Researcher: The target is an acyl-CoA thioesterase from Bacteroidota: MKKSKQENSTLKFSHQIRVRFNEVDSMHVVWHGNYVKYFEDGREAFGRAFDLSYLDAKKHGFAIPIVKMSLEYKLPLRYGEVATIETIYLNSRAAKIVFSYRIKNENGQTVCTGETTQVFTNSEVGDMSLNLPEFYKDWKQKHGLLYD

The starting minibinder is: MSEAYRRVQRALEGFERRGVKIRGILLYSDGSDYYRPVYVVESEDLPEEIARELEEALERYAEIAISGDDDEYERALEELARRLERLLRRAER

Predicted complex (target, then binder):
């Protein structure tokens, strides 16, 4: 049995947002599509905190497009609520970035979970990287995440 | 790095030394809004049959690497190493 990413030291970062009026739908709850934006907010906050942002990849010649996303909606969020987006890096041996997300309401209850997978593409020509980029390997080593 | 990873890198270097260019492309479908990996192999001297098999091997590996866990990744990497080594030997004949 493999307990891959969960057994290693895991980086995570929590970011807060307040639900805006224009984010709710006719049922007075956050429209389901806006949770994707909340994931992006969390992912960007993580990147700033740990130097693994779109701009960090770009400095080394890479874009990091999302190629897979999944979400599960558990509880609603309403206008004016403060939510915490917890973004968890899931370490992987493959040349990809996997994030798990947990959004909690003010009562600490999980309202939404999700997962994204990003790959590395060459910024100039758009080709997808087959290999683990050197900068990403260095980043993993800096944080104690590189597999022996 | 695993031994399989190093075997893959060595095989890819072997193809590169033979003038083979390999491009990984993320195909985007407007209707489905999803990406999938496709590989294009370009070479003046590589037999077309070997080029197609190389593309297929890389595409299968990439699909598993993107979607799978680390166990699936390592098995896919080992298989890729074996396939690349076989194809390189055939190309060197």
């Amino acid at each position: 049995m493999k307990k891959s990413k969960q057994e290693n030291s895991t980086l995570k970062f929590s970011h807060q947002i307040r639900v805006r009026f224009n984010e709710v739908d006719s049922m007075h709850v956050v429209w389901h599509g806006n949770y994707v934006k909340y994931f992006e907010d969390g992912r960007e906050a993580f990147g700033r905190a740990f130097d693994l942002s779109y701009l960090d990849a770009k400095k080394h010649g890479f874009a990091i497009p999302i190629v897979k996303m999944s979400l599960e909606y558990k509880l609603p969020l309403r206008y004016g609520e403060v939510a915490t987006i917890e973004t968890i890096y899931l370490n992987s041996r493959a040349a990809k970035i996997v994030f798990s997300y947990r959004i909690k309401n003010e009562n600490g209850q999980t309202v939404c979970t999700g997962e994204t997978t990003q790959v590395f593409t060459n910024s100039e020509v758009g080709d997808m990287s087959l290999n683990l980029p050197e900068f990403y390997k260095d980043w993993k080593q800096k944080h104690g995440l590189l597999y022996d | 790095m695993s031994e399989a990873y190093r075997r893959v890198q060595r095989a890819l270097e072997g193809f590169e030394r033979r003038g083979v260019k390999i491009r990984g492309i993320l195909l985007y479908s407007d209707g489905s809004d999803y990406y999938r990996p496709v590989y294009v192999v370009e070479s003046e001297d590589l037999p077309e049959e070997i080029a197609r098999e190389l593309e297929e091997a890389l595409e299968r590996y990439a699909e598993i690497a993107i979607s799978g866990d680390d166990d699936e990744y390592e098995r896919a990497l080992e298989e890729l190493a074996r396939r690349l080594e076989r194809l390189l030997r055939r190309a060197e004949r």

Modeller: All structures and binding effects here are computed predictions, not measurements.

Researcher: Binder loop residue Y34 has no lasting target contact, while Y35 on strand 2 rests against target V67. Is predicted binding preserved in the Y34->D + Y35->L variant?

Modeller: Preserved and greatly improved in the prediction, so both mutations carry forward. D34 lies against target K68, and L35 keeps the V67 contact while adding a hydrogen bond between their backbones. Aspartate probably suits the positive lysine and helps the strands pair, though neither mutation can be credited alone.

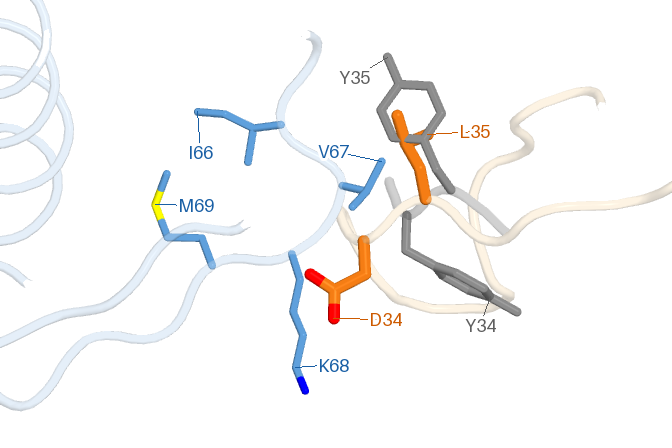
Y34->D + Y35->L beside target V67 and K68, with old side chains gray, new ones orange and target residues blue. Each close-up shows one of several predicted models, with close polar atoms joined by dashes; only those that persist from model to model count as bonds in the text.

Researcher: Binder Y28 on strand 1 has no regular target partner, and S67 on helix 2 grazes target K68 and K96. Will Y28->P + S67->N let the binder engage the target more strongly?

Modeller: Yes, more strongly as modelled, making this the best design so far. N67 hydrogen-bonds to target K68, perhaps because its amide reaches farther than serine's hydroxyl. P28 gains no contact, so its share is unclear.

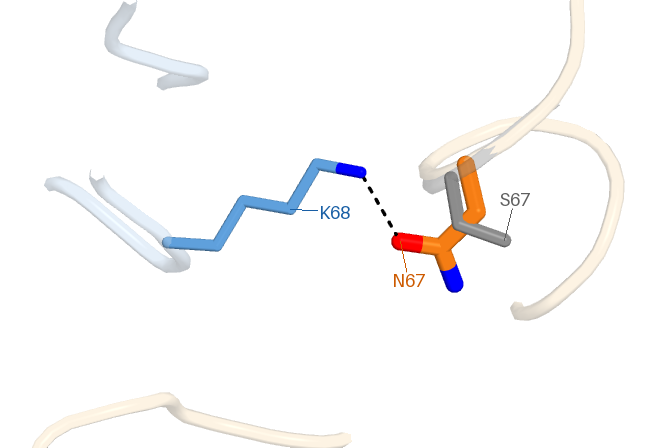
S67->N beside target K68.

Researcher: Binder A62 on helix 2 brushes target M128. D70 on helix 3 hydrogen-bonds to target S92, Y147 and the R93 backbone. Which way does A62->I + D70->K shift affinity?

Modeller: Downward; predicted affinity drops sharply, and the pair is discarded. I62 sits against target M128, but K70 loses the aspartate's hydrogen bonds and only skims Y147. A long, positive side chain probably fits poorly beside target R93.

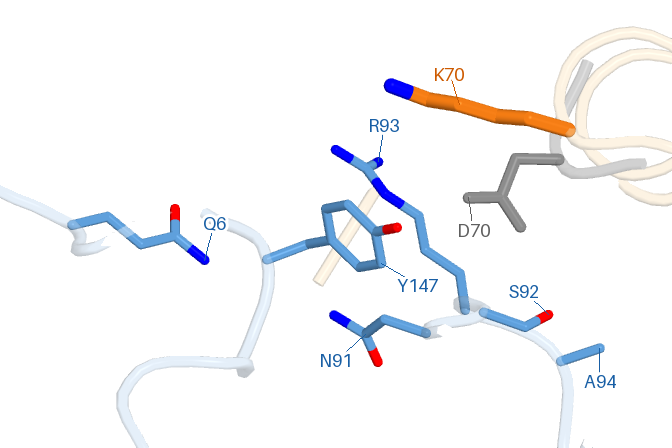
D70->K with target S92, R93 and Y147.

Researcher: Binder A65 on helix 2 and G68 in the following loop both hydrogen-bond to target K96 through their backbones. Is binding preserved, improved or reduced following A65->K + G68->L?

Modeller: Greatly reduced in the prediction, so neither is kept. The binder cannot be placed reliably, leaving no contacts to interpret. Lysine might repel target K96, or leucine might distort a turn that relies on glycine's flexibility.

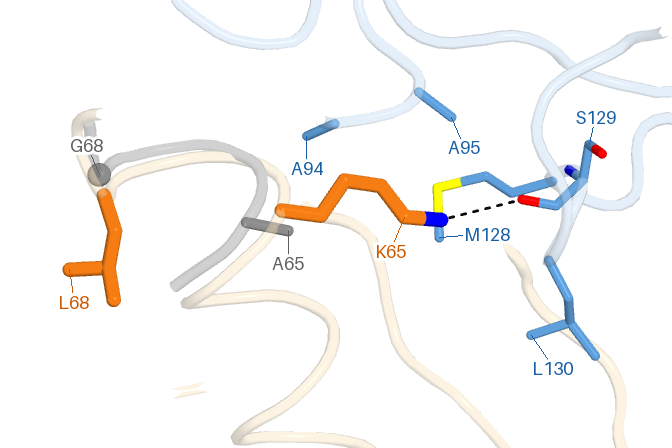
A65->K + G68->L with target A94, A95, M128 and L130.

Researcher: On binder strand 1, R23 forms a salt bridge with target D127, and G24 pairs with the backbone of target M128. Is binding preserved with R23->Y + G24->H?

Modeller: No, predicted binding is much reduced, and both are dropped. The binder shifts: Y23 meets target V125 and G126, while H24 touches T121 and bonds to the F120 and N122 backbones. Binder L26 loses target V67, V119 and M128. Removing the charge and crowding the glycine site probably dislodge this strand.

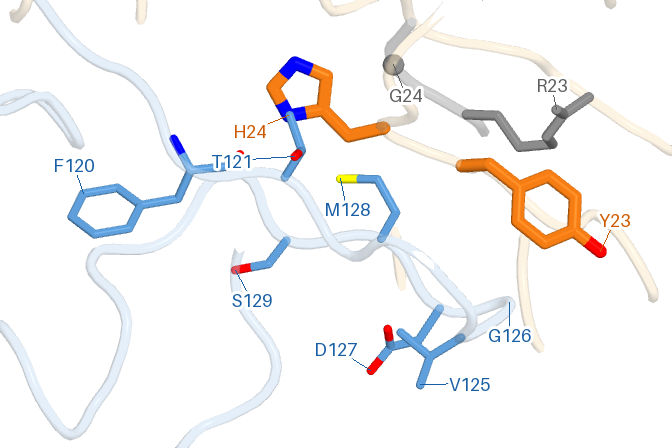
R23->Y + G24->H near target F120, T121, V125, D127 and M128.

Researcher: Binder D34 touches target K68, and Y73 on helix 3 lies against target R93 and A94. Will D34->Y + Y73->L strengthen engagement?

Modeller: No, it is predicted to be far weaker, so the best design so far stands. Y34 loses target K68, and binder L35 loses its backbone bond to V67. L73 still touches target R93 and A94, but binder E74 loses its salt bridge with R93. Either site could account for the decline.

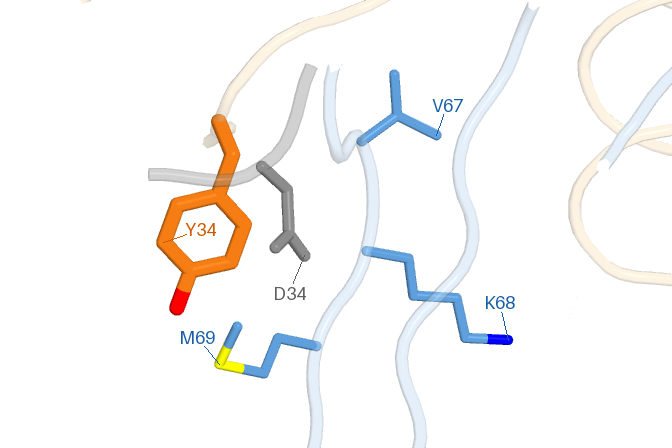
D34->Y with target V67, K68 and M69.

Researcher: Binder L35 touches target V67 and pairs with its backbone, while Y73 covers target R93 and A94. In which direction does L35->Y + Y73->A move affinity?

Modeller: Downward; computed affinity falls steeply, and neither stays. Y35 keeps the V67 interactions, although binder D34 loses target K68. A73 has no lasting contact, and binder E74 again loses R93. Alanine is probably too small to replace the ring.

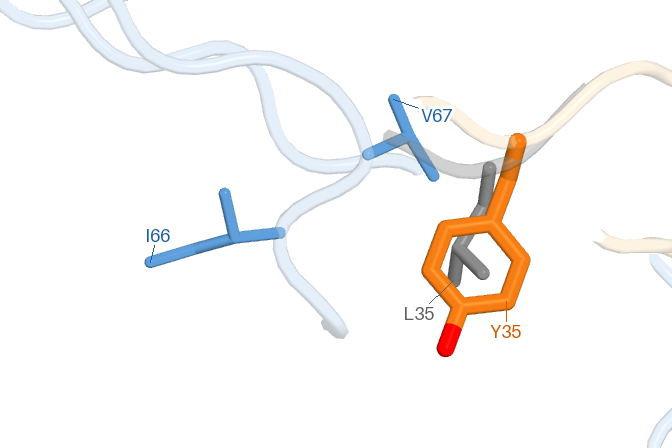
L35->Y beside the target's I66 and V67.

Researcher: Binder K21 on strand 1 has no consistent target contact, unlike Y73 against target R93 and A94. Is binding preserved, improved or reduced after K21->R + Y73->D?

Modeller: Reduced by a large predicted margin, so both are set aside. Neither new residue holds a target contact, and binder N67 loses its bond to K68. Losing the ring at 73 is the likelier cause; a negative charge apparently cannot substitute for it.

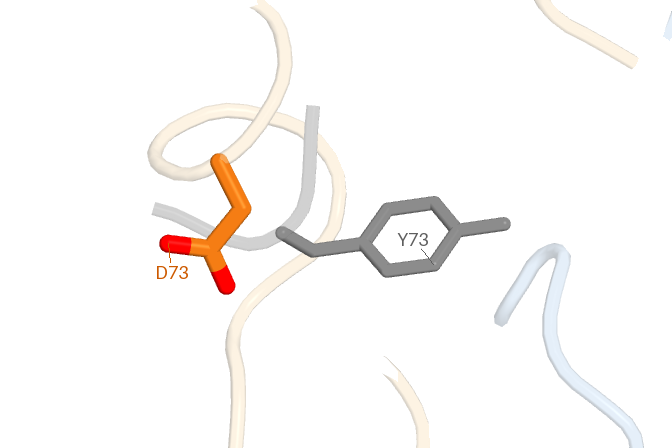
Y73->D, with the earlier binder superimposed on the new pose.

Researcher: Binder D70 bonds to target S92, R93 and Y147, near where Y73 meets R93 and A94. Is binding preserved in the D70->N + Y73->W variant?

Modeller: Yes, essentially preserved as modelled, though the pair is not adopted. N70 keeps hydrogen bonds to target Y147 and the R93 backbone, and W73 covers R93 and A94. This suggests that a compact polar group and a broad ring matter more than the exact residues.

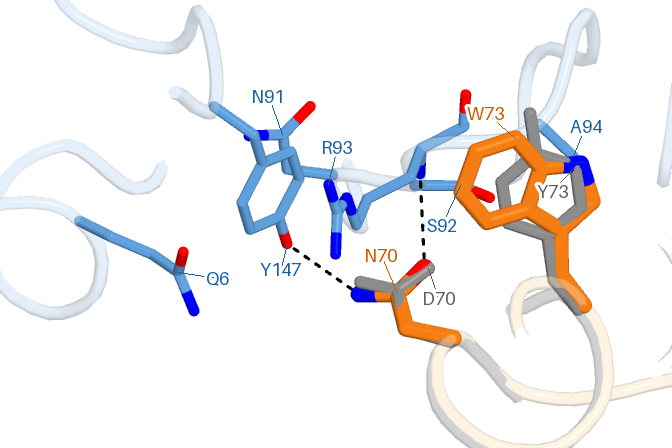
D70->N + Y73->W with target S92, R93, A94 and Y147.

Researcher: Binder L26 on strand 1 nestles among target V67, V119 and M128, and A65's backbone bonds to target K96. Will L26->F + A65->G make the binder engage more strongly?

Modeller: No, far less strongly by prediction, and neither carries forward. F26 keeps leucine's partners and adds target T121, while G65 keeps the K96 bond. Binder D70 loses its bond to target S92, but the contacts hardly explain so large a drop. The ring may crowd the patch, or glycine may loosen the helix.

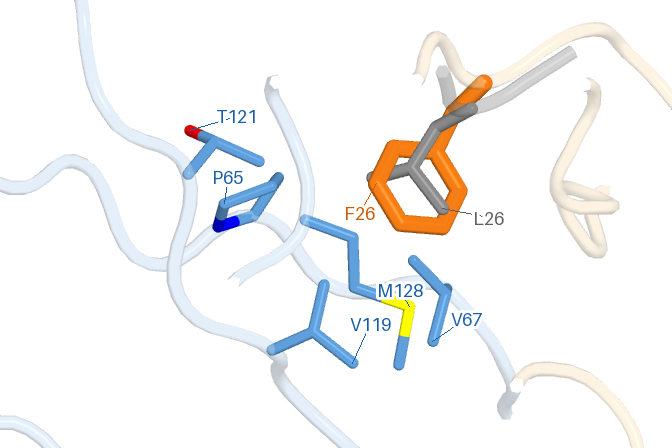
L26->F among target V67, V119, T121 and M128.

Researcher: Binder L35 pairs with target V67, and A65 bonds to target K96. Which way does L35->F + A65->L shift affinity?

Modeller: Neither way; expected affinity is about unchanged, and the best design so far remains. Both backbone bonds survive, and L65 reaches target A94, A95 and L130. However, binder L26 loses target V119, and binder P37 and Y39 lose M128, so gains and losses may cancel.

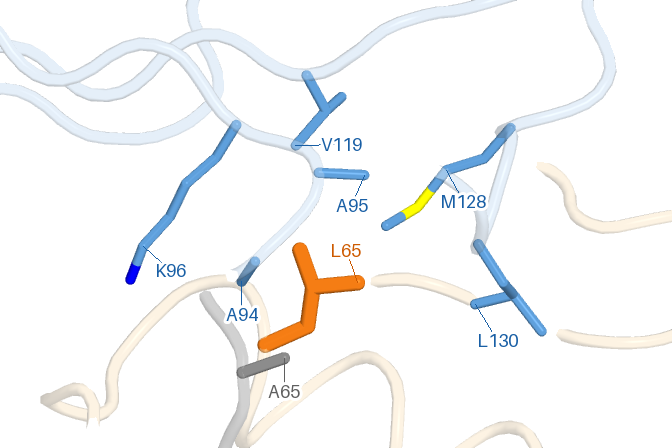
A65->L with target A94, A95, K96 and L130.

Researcher: Binder L26 contacts target V67, V119 and M128, and Y61 on helix 2 leans on target L130. Is binding preserved, improved or reduced following L26->F + Y61->Q?

Modeller: Predicted binding is heavily reduced, so the pair is dropped. F26 again adds target T121, while Q61 scarcely reaches L130, plausibly leaving that hydrophobic side chain less covered. Both designs containing F26 fare poorly, but neither isolates it.

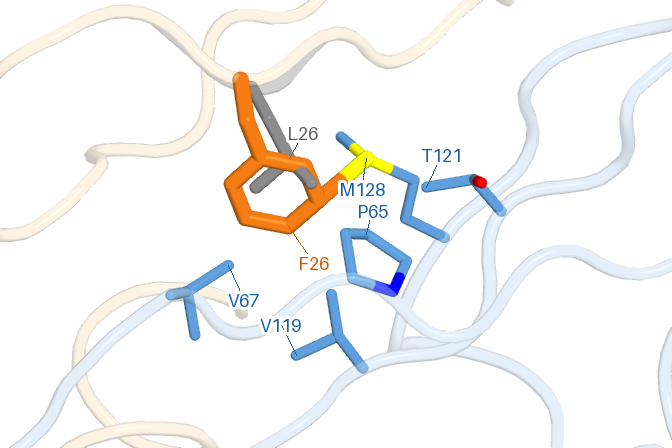
L26->F beside target P65, V67, V119, T121 and M128.

Researcher: Binder Y5 on helix 1 skims target N131 and L132, and A62 lightly touches target M128. Is binding preserved with Y5->M + A62->S?

Modeller: Preserved and improved in the prediction, making this the best design so far. M5 settles against target N131, S62 only grazes M128 and L130, and binder R23 gains a hydrogen bond to the target V125 backbone. Flexible methionine may fit this spot better than a rigid ring, though serine could also contribute.

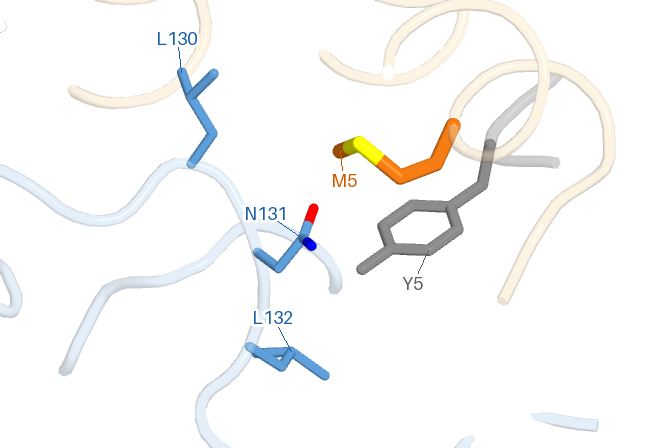
Y5->M near target L130, N131 and L132.

Researcher: Binder L26 sits on target V67, V119 and M128, and Y39 on strand 2 also touches M128. Will L26->P + Y39->W give stronger engagement?

Modeller: No, much weaker as computed, and neither is retained. W39 reaches target M128 and L130, but P26 trades leucine's partners for T121. Binder D34 loses target K68, and L35 loses its backbone bond to V67. Proline, short and lacking a backbone NH, probably disturbs both packing and strand shape.

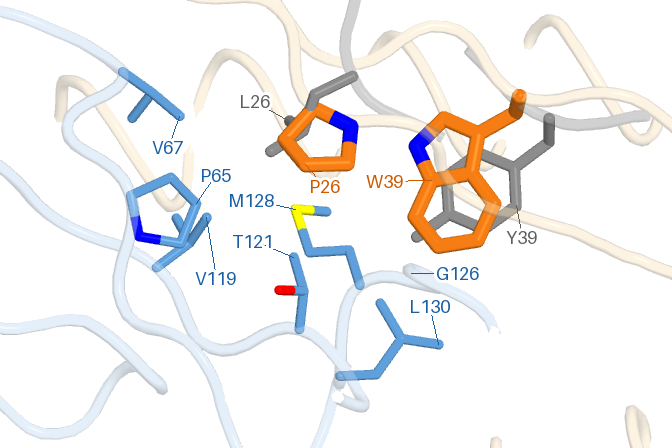
L26->P + Y39->W with target V67, V119, T121, M128 and L130.

Researcher: Binder loop residue D33 has no stable target contact, and Y39 rests on target M128. In which direction does D33->P + Y39->W shift affinity?

Modeller: Neither direction; predicted affinity is about the same, so the pair is not kept. P33 gains no contact, while W39 touches target M128 and L130. Tryptophan seems tolerated here, pointing to P26 as the main problem in the previous design.

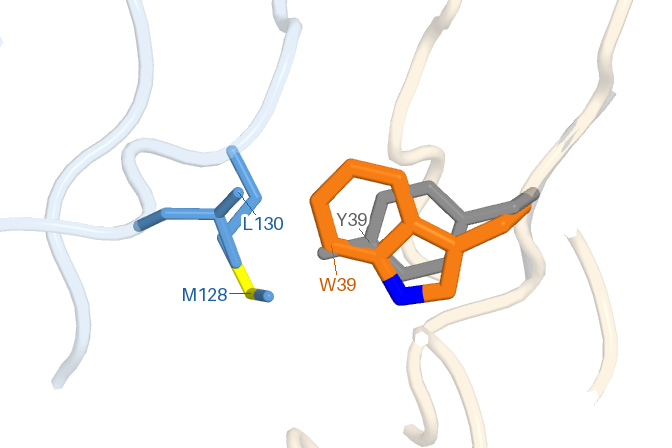
Y39->W beside target M128 and L130.

Researcher: Which design is best overall?

Modeller: The one carrying Y5->M + Y28->P + Y34->D + Y35->L + A62->S + S67->N. It is predicted to bind far better than the start, with a confidently modelled interface.

Its sequence is: MSEAMRRVQRALEGFERRGVKIRGILLPSDGSDDLRPVYVVESEDLPEEIARELEEALERYSEIAINGDDDEYERALEELARRLERLLRRAER

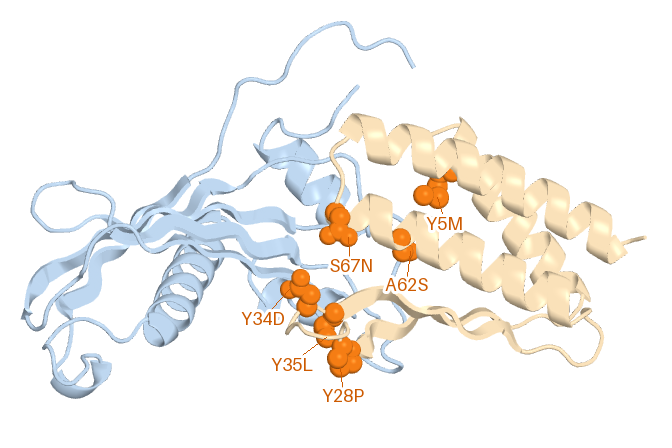
The final complex, with the target pale blue, the binder pale orange and the side chains changed from the start as orange spheres.

Researcher: What does this target want from a binder?

Modeller: The predictions favor backbone pairing around a hydrophobic center, although the mutations come in pairs, so individual preferences are inferred. Binder G24 and L35 pair with target M128 and V67, leucine at 26 fits among V67, V119 and M128, and aromatic residues at 39 and 61 cover M128 and L130.

Around that center, they favor polar partners: binder D34 and N67 for target K68, R23 for target D127, and the binder backbone at 65, 66 and 68 for target K96. The target's R93 loop is best met by a short hydrogen-bonding residue at 70 and a large aromatic at 73, with E74 supplying a salt bridge. Methionine at 5 appears to suit target N131.

Binder positions 35 and 39 seem to tolerate larger rings. The predictions disfavor designs with lysine at 70, leucine or smaller residues at 73, proline or phenylalanine at 26, glutamine at 61, or bulky replacements for the glycines at 24 and 68.